# Editing a minibinder against a glutamine amidotransferase-like protein

The target is a type 1 glutamine amidotransferase-like domain-containing protein from Bacilli: MQKDDAQKMIQNASVIFLLGGDTIKQNEFLVEYELSDSIKGSNGVVIGASAGAINMSAKWLCSKNFGYEVEISTVYDGIGLDNFSVLSHFDLENNMAMVQSELSFLSEEMDVYASNKDCAVRVKGDKIDIFGDVYLISHSKMQKLDETI

The starting binder has 64 residues: MSYKEKLIELLKEHLEYAKNDKKPKEDEYVFFSNQKLVEEIFKKELGEEEYKELIKKGVPIGID

Computed backbone of the complex, before any changes:
């Protein structure tokens, strides 16, 4: 599939599914095919799961402390649907110190949505709906978000 | 309404967008921590074959 063909498919779609799998490889695919602007401009619903959810971020942290098989932590640019970051595998017991260390700089620039359990976040216009256990990390502080009724 | 029931309602809304080639009136995005749960719900509500057609009609982006 050529780059232009993929971009056109995205522009015409009502729903775009960002599937799970290898987050780094998915990011590389998004960059290689230059899909981020097409996804943002599509006006379709963007649904991300697991790795796909992470790549919806403006930026996301790739660290061995959050399950990645990497030697050196790095920050990837995601699609950037809005100025937020998605963090999976956030373990309250083992990762709390990182709120004030490895995650600090990111949490000063954008909201970080973190979870270690089944959860969902829906953004529709100005409305944000929270399902399940979702934590917000902002300005080096963490709080659990109230679920939406 | 439980997490699962809310998720089912949400996914049914998105299924209607895909089935009717409609787009939301405002920016909308959703992220889930658990792809398998999302797939199970879609397959259960649609059936296996219609779920596969929905994925083809949508634009799946993933590794594999």
């Amino acid at each position: 599939m050529q780059k232009d063909d993929a971009q056109k498919m995205i522009q015409n779609a009502s729903v775009i599914f960002l599937l799970g799998g290898d987050t780094i490889k998915q990011n590389e695919f998004l960059v290689e095919y230059e899909l981020s602007d097409s996804i943002k401009g599509s006006n379709g619903v963007v649904i991300g799961a697991s790795a796909g959810a992470i790549n919806m971020s403006a930026k996301w942290l790739c660290s061995k402390n959050f399950g990645y098989e990497v030697e050196i932590s790095t920050v990837y640019d995601g699609i950037g649907l809005d100025n937020f970051s998605v963090l999976s595998h956030f373990d309250l017991e083992n990762n709390m110190a990182m709120v004030q260390s490895e995650l600090s700089f990111l949490s000063e620039e954008m909201d970080v949505y973190a979870s270690n359990k089944d959860c969902a976040v829906r953004v529709k216009g100005d409305k944000i709906d929270i399902f399940g256990d979702v934590y917000l990390i902002s300005h080096s502080k963490m709080q659990k978000l109230d679920e939406t009724i | 309404m439980s997490y699962k029931e809310k998720l089912i309602e949400l996914l049914k809304e998105h299924l209607e967008y895909a089935k009717n080639d409609k787009k939301p009136k405002e920016d909308e995005y959703v992220f889930f921590s658990n792809q398998k749960l999302v797939e199970e719900i879609f397959k259960k509500e649609l059936g296996e074959e219609e779920y596969k057609e929905l994925i083809k009609k949508g634009v799946p982006i993933g590794i594999d």

The site centres on the target's beta strands. The binder's first strand, residues 28–32, pairs with target Val46 and Gly48 on one side and Val121 and Val123 on the other. Its first helix covers target Val45, Arg122 and Phe131, while its second strand, near the C-terminus, runs along target Phe17 and Leu19.

All structures and binding changes here come from a computer model, not from measurement. Each design is compared with the parent sequence, meaning the best one so far.

## Design 1: F31L, F42I, I63A

What happens when three hydrophobic side chains shrink?

Prediction: The modelled interface holds level, and the parent sequence stays. In the first strand, Leu31 keeps most of the pocket that Phe31 occupies, losing target Tyr113. Binder Ile42 still meets target Phe17, and Ala63 trades target Lys25 and Gln26 for Asp22. A new hydrogen bond from binder Tyr29 to target Asp82 may offset the lost bulk.

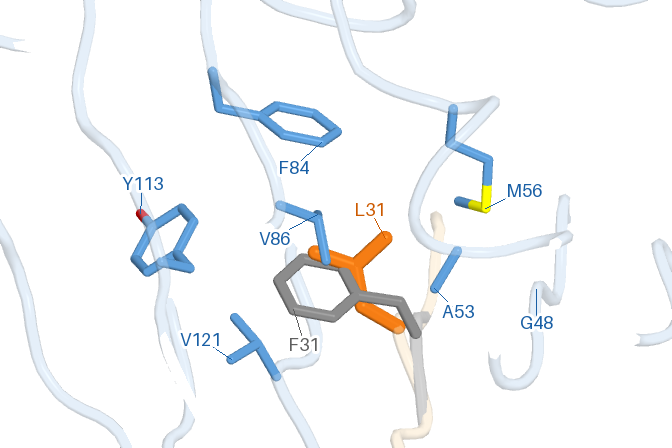
F31L, with the old side chain gray, the new one orange, and target residues including Met56, Phe84 and Tyr113 blue. The close-ups each come from a single predicted structure, whose polar contacts are dashed; the text counts only contacts that most of the models share.

## Design 2: L37E

How does glutamate fare in place of a leucine in the second helix?

Prediction: Predicted affinity increases, and L37E is carried forward. Leu37 only grazes target Asp118, whereas Glu37 rests against it. Two negative charges should repel, and binder Phe32 also loses target Ala49, so the contacts do not explain the gain.

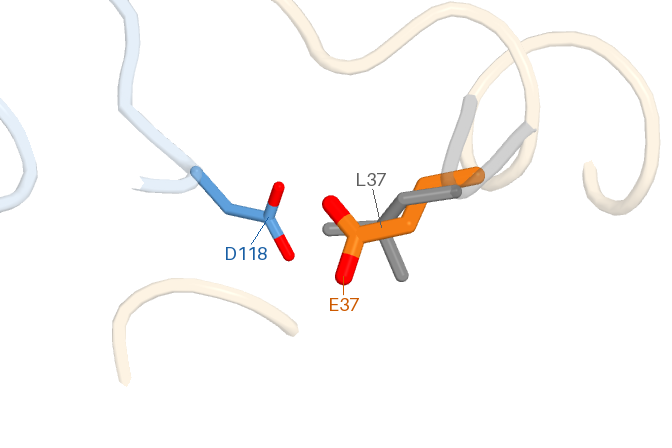
L37E beside target Asp118.

## Design 3: K22I, N34R, I63M

What follows from editing two loop positions and the tail?

Prediction: The modelled interface deteriorates. Arg34 replaces a hydrogen bond to target Asp118 with a salt bridge, but Ile22 loses the backbone bond to target Ser14, and binder Lys23 loses its bond to target Ser42. Met63 merely brushes target Gly20. The loosened loop may outweigh the new charge pair.

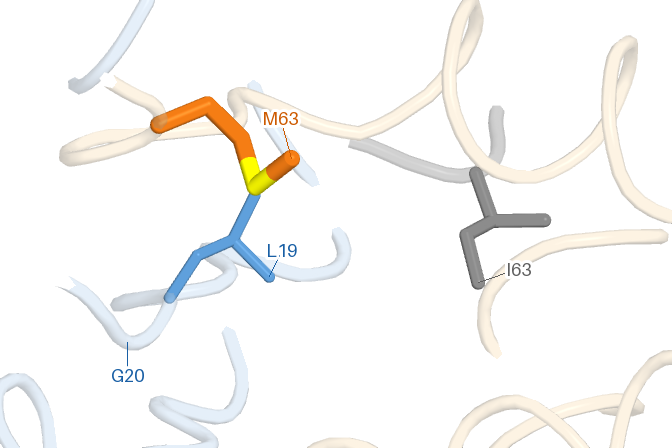
I63M near target Leu19 and Gly20, with the old binder laid onto the new pose.

## Design 4: E28A, Y29K, I61W

What if both binder strands change at once?

Prediction: Predicted affinity decreases sharply, and the binder cannot be placed reliably. In the parent sequence, Glu28 forms a salt bridge with target Arg122, Tyr29 lies among target Val46, Met56, Leu81 and Phe84, and Ile61 pairs with target Phe17. Removing the bridge, burying a lysine or accommodating tryptophan could each be costly.

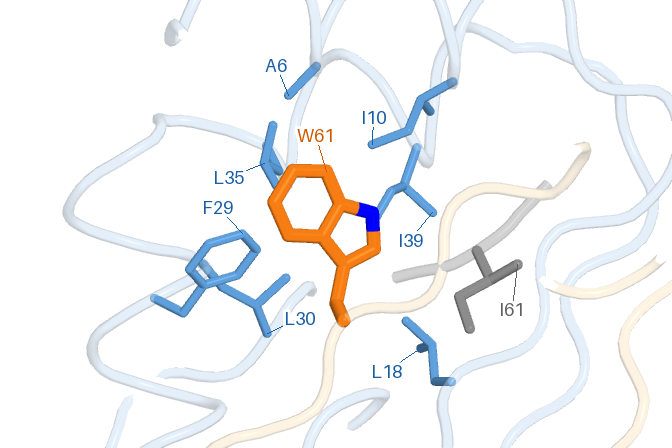
I61W laid onto the earlier design's pose, near target Leu18, Phe29 and Ile39.

## Design 5: L10F, K22R, Q35M

How do an added ring, a swapped positive residue and a methionine combine?

Prediction: The modelled interface deteriorates, leaving no trustworthy pose. Beforehand, binder Leu10 leans on target Arg122, Lys22 bonds to target Ser14, and Gln35 bonds to the backbone of target Gly20. Methionine lacks glutamine's hydrogen-bonding amide, which is one possible cause.

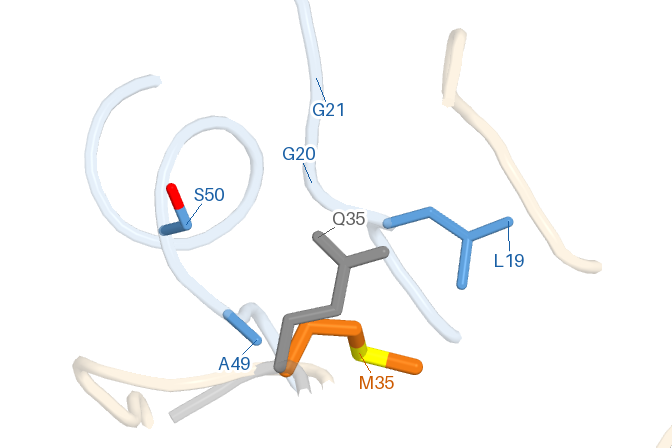
Q35M with target Leu19, Gly20 and Ala49.

## Design 6: V30Q, V59I

What comes of replacing two valines, one in a strand and one in a loop?

Prediction: Predicted affinity decreases. Gln30 keeps its backbone pairing and adds target Ile47, while Ile59 reaches target Met9 and Ile10. However, binder Lys6 loses its bond to target Thr148. A polar amide may sit poorly against Ile47, though neither edit is isolated.

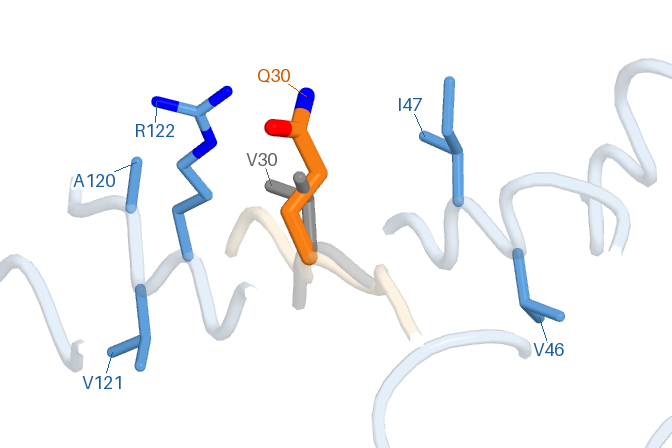
V30Q among target Val46, Ile47 and Arg122.

## Design 7: A18S, Q35R, E37L

What if Leu37 returns alongside two other helix edits?

Prediction: This combination decreases predicted affinity. Arg35 stays on target Ala49 but loses glutamine's bond to target Gly20. Ser18, like alanine, hardly reaches the target, and Leu37 touches target Asp118. Both the missing bond and the reversal of L37E plausibly contribute.

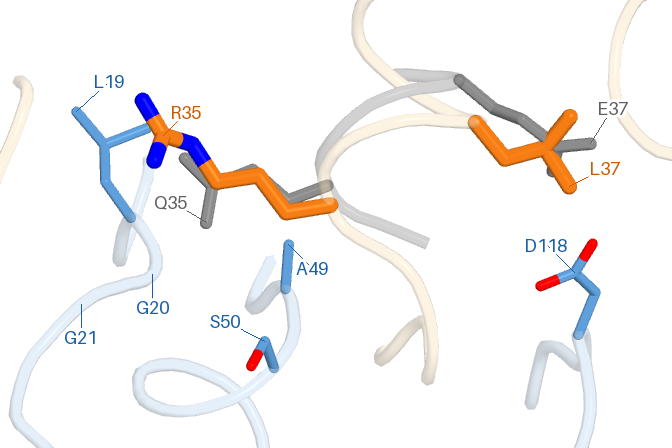
Q35R and E37L with target Gly20, Ala49 and Asp118.

## Design 8: P24R, F31V

How does the binder respond to arginine in its loop and valine in its first strand?

Prediction: The modelled interface deteriorates, and the pose becomes uncertain. The original Pro24 lies on target Gly44 and Val45, and Phe31 fills a hydrophobic pocket. Valine may be too short where leucine is tolerated, or the loop may miss proline's rigidity.

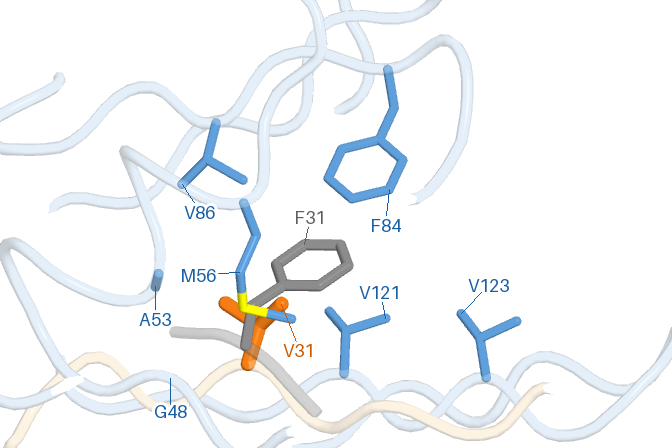
F31V with target Ala53, Met56, Phe84 and Val86.

## Design 9: K23E, Q35R

What does reversing one charge and adding another do?

Prediction: Predicted affinity decreases, with no dependable structure to inspect. In the parent sequence, Lys23 bonds to the backbone of target Gln11 and Ser42. Lysine can donate hydrogen bonds to carbonyl oxygens, whereas glutamate cannot. Q35R also appears in design 7, so it may share responsibility.

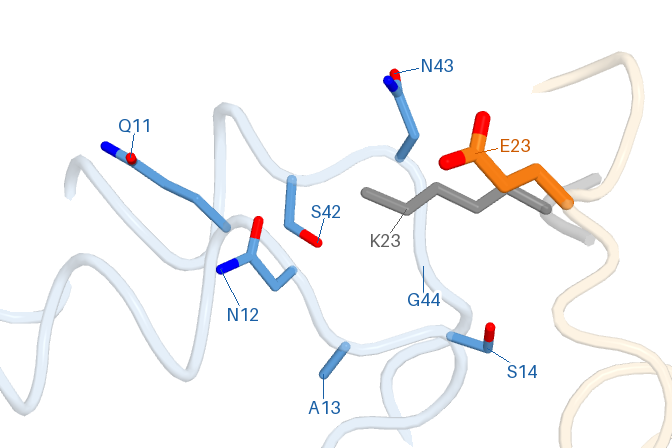
K23E near target Gln11, Ser42 and Asn43.

## Design 10: H14L, D64E

What about leucine in the first helix and a longer acid at the terminus?

Prediction: The modelled interface improves, and both edits join the parent sequence. Leu14 keeps histidine's contact with target Ile47 but drops Val45. Elsewhere, binder Leu10 gains target Phe131, Asp21 bonds to target Ser14, and Ile55 meets target Phe17. Position 64 has no stable contact either way, so a better hydrophobic match at 14 is the likelier, though unproven, explanation.

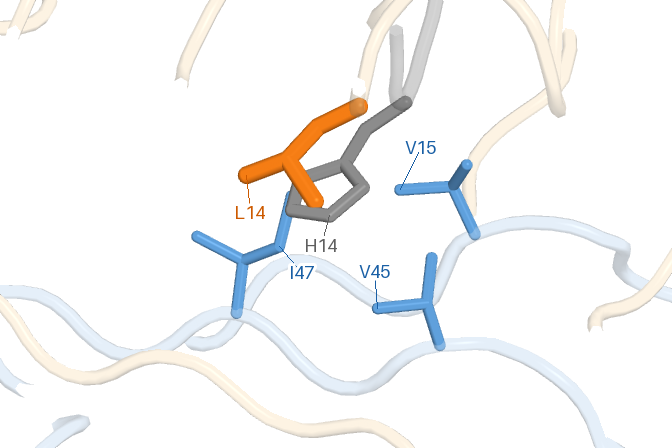
H14L with target Val15, Val45 and Ile47.

## Design 11: P60I

What happens when isoleucine replaces the second strand's proline?

Prediction: Predicted affinity is essentially unchanged, so the edit is set aside. Ile60 retains target Leu19 and adds Phe17. Isoleucine generally suits strands, but the extra packing brings no clear advantage here.

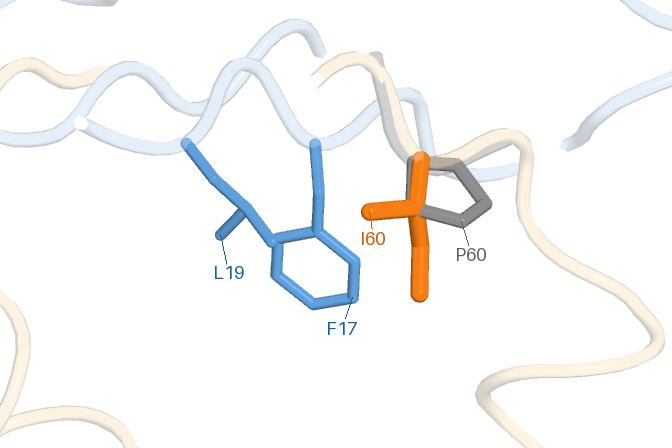
P60I beside target Phe17 and Leu19.

## Design 12: K4L, V59I, P60K

How does a first-helix edit combine with two at the start of the second strand?

Prediction: Together they make the modelled interface deteriorate. Position 4 stays off the target, and Lys60 keeps target Leu19. Ile59 holds target Ile10 but loses Met9, while binder Ile55 leaves target Phe17. Both designs containing V59I fare worse, although it always has company.

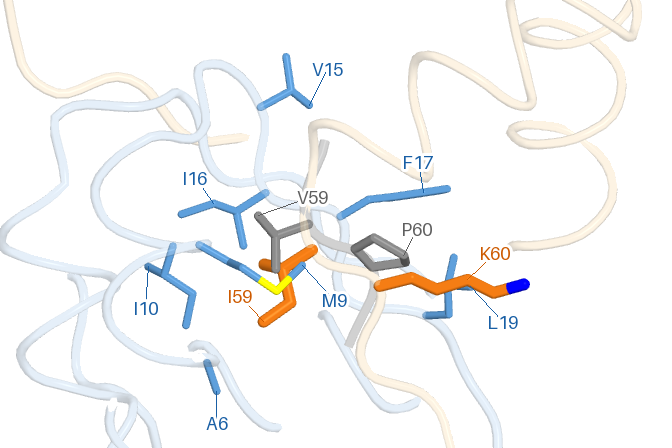
V59I and P60K with target Met9, Ile10, Phe17 and Leu19.

## Design 13: I55L, I61L

Does it matter where these two side chains branch?

Prediction: The modelled interface is about as good as before, and neither edit is kept. Leu55, in the third helix, still touches target Phe17. Leu61 keeps target Leu18, exchanges Phe29 and Leu30 for Leu35, and loses a backbone bond to target Leu19. This greasy patch seems to accept either shape.

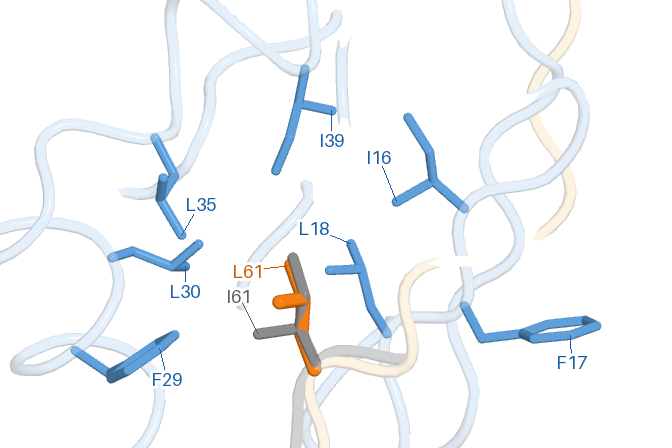
I61L among target Leu18, Phe29, Leu30 and Leu35.

## Design 14: D21P

What does proline do in the loop after the first helix?

Prediction: Predicted affinity decreases. The hydrogen bond from Asp21 to target Ser14 disappears, as does the one from binder Lys22, and binder Lys23 and Pro24 both leave target Gly44. Losses spreading along the loop suggest that proline's restricted backbone distorts it.

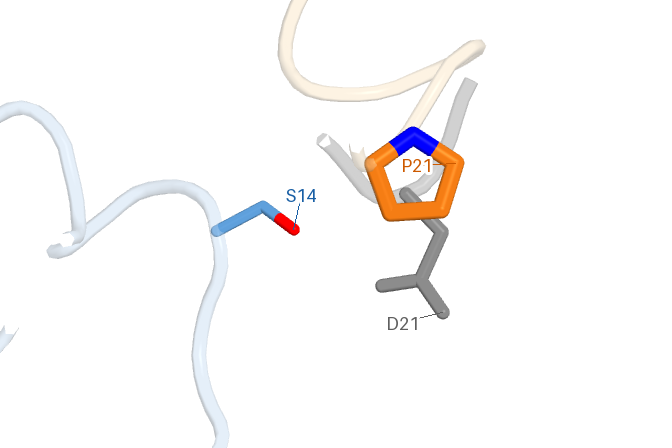
D21P beside target Ser14.

## Design 15: G62E

What if the second strand's glycine gains an acidic side chain?

Prediction: Predicted affinity holds steady, and the parent sequence stands. Glu62 lies against target Leu19, which glycine scarcely reaches, but binder Asp21 loses its bond to target Ser14. The two effects may cancel.

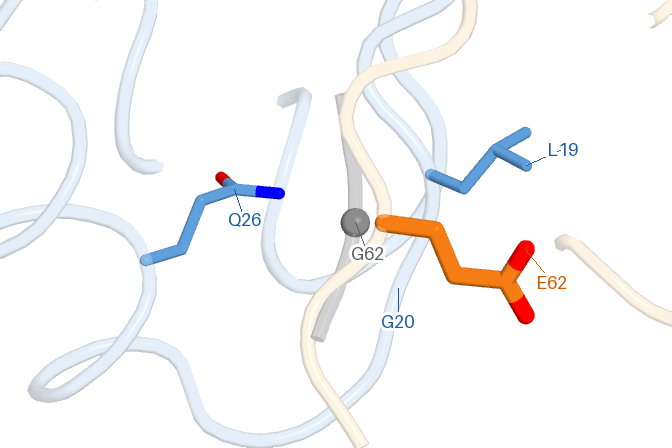
G62E with target Leu19, Gly20 and Gln26.

## Design 16: K22R, F31L, L54E

How does Leu31 fare with different partners?

Prediction: The modelled interface stays level, and nothing is adopted. Arg22 preserves the backbone bond to target Ser14, and Glu54 gives up only a faint contact with target Val15. As in design 1, Leu31 loses target Tyr113 while binder Tyr29 gains target Asp82, reinforcing the idea that the pocket tolerates leucine.

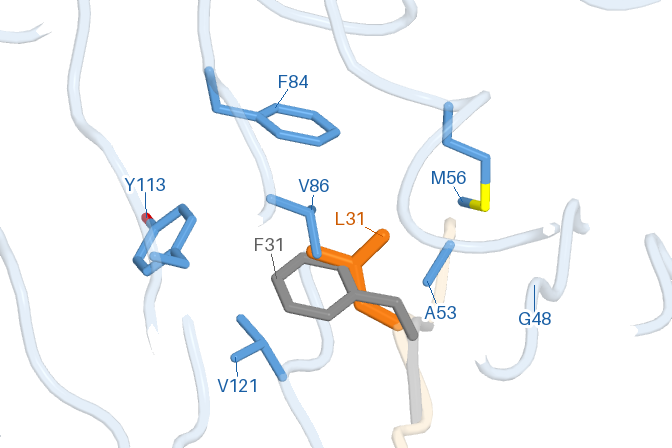
F31L with target Met56, Phe84, Val86 and Tyr113.

## Design 17: I63Q

What is the effect of a polar residue near the binder's end?

Prediction: The edit decreases predicted affinity. Ile63 rests on target Asp22, Lys25 and Gln26, whereas Gln63 only skims target Gly20 and Gly21. Lost packing is the likely cause, though alanine's showing in design 1 suggests that bulk is not essential.

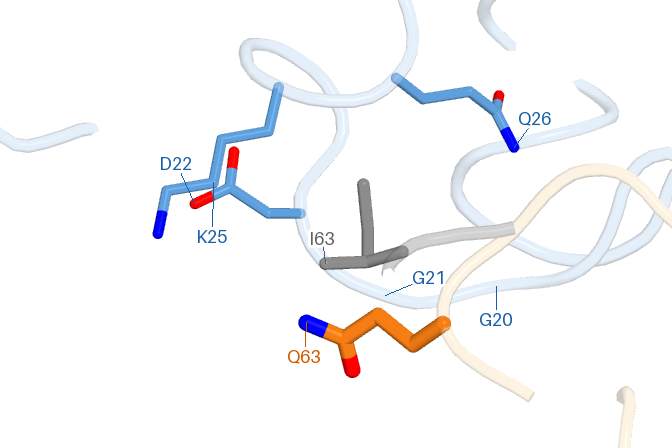
I63Q near target Gly20, Asp22, Lys25 and Gln26.

## Design 18: D21G, P60I, G62E

What happens when a loop glycine accompanies two strand edits already tried separately?

Prediction: The modelled interface improves greatly, and all three edits enter the parent sequence. Gly21 gives up the bond to target Ser14, Ile60 moves from target Leu19 to Val15, and Glu62 lies on Leu19. The second strand slides by two residues, so binder Ile63 takes over Ile61's pairing with target Phe17 and Leu19. Replacing proline and glycine, both poor strand formers, may favor this alignment. Neither strand edit helps singly, however, and D21G is never tested alone, so the credit belongs to the combination.

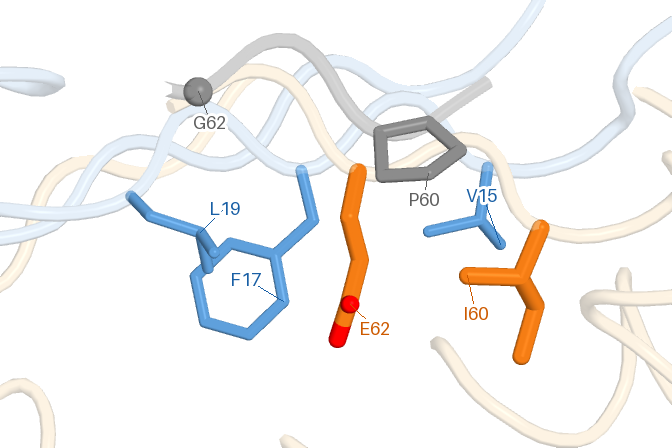
G62E and P60I with target Val15, Phe17 and Leu19, the old binder laid onto the new pose.

## Design 19: Y3L, K6A, L10A

What comes of smaller side chains along the first helix?

Prediction: Predicted affinity decreases steeply. Leu3 loses tyrosine's packing and hydrogen bond with target Cys119, Ala6 loses the bond to target Thr148, and Ala10 leaves target Phe131 and hardly reaches Arg122. This helix face appears to need longer side chains, though their separate contributions are unknown.

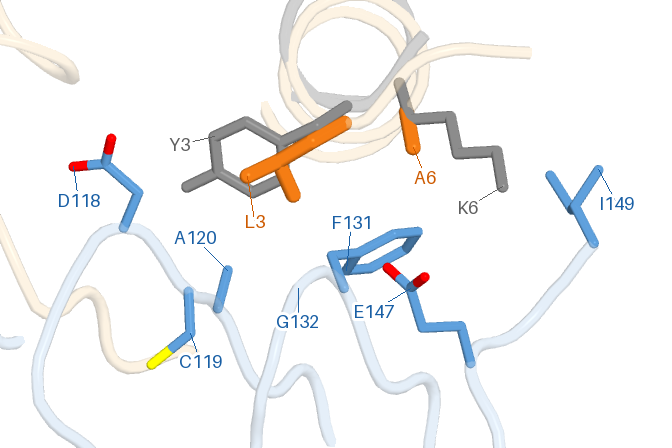
Y3L and K6A with target Asp118, Cys119, Phe131 and Gly132.

## What the target wants from a binder

Design 18 is the best overall, with a confidently modelled interface and predicted affinity far above the start. It carries H14L, D21G, L37E, P60I, G62E and D64E.

Its sequence is: MSYKEKLIELLKELLEYAKNGKKPKEDEYVFFSNQKEVEEIFKKELGEEEYKELIKKGVIIEIE

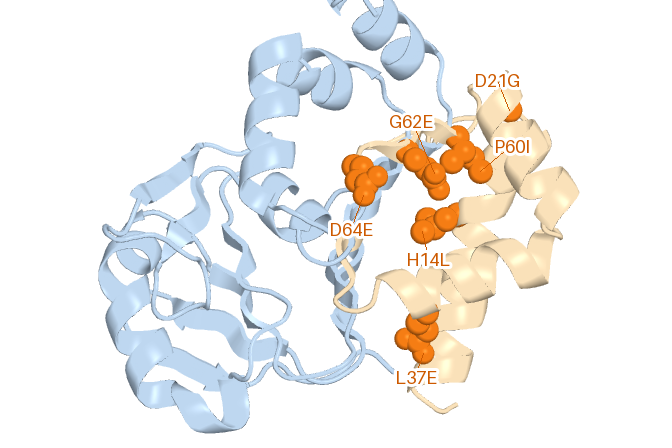
The final complex, with the target pale blue, the binder pale orange, and side chains that differ from the start as orange spheres.

The predictions favor a first strand paired with the target on both sides. It carries an acid at 28 for target Arg122 and Lys124, tyrosine at 29, valine at 30, and phenylalanine or leucine at 31 for the pocket around target Met56 and Phe84. On the first helix, they favor Tyr3, Lys6 and Leu10 around target Phe131, with leucine at 14 against target Ile47.

At the edges, the preferred designs keep hydrogen-bond donors at binder Lys23 and Gln35, along with Glu37, whose benefit is unexplained. They also have a second strand along target Val15 to Leu19, at its best with hydrophobic residues at 61 and 63 and with Ile60 and Glu62 introduced together with Gly21.

The predictions disfavor proline at binder position 21 and glutamine at 63, each tested alone before the strand shifts. Combined edits also argue against trimming the first helix's contact face, putting polar side chains at 29 or 30, or giving up the hydrogen bonds at 23 and 35.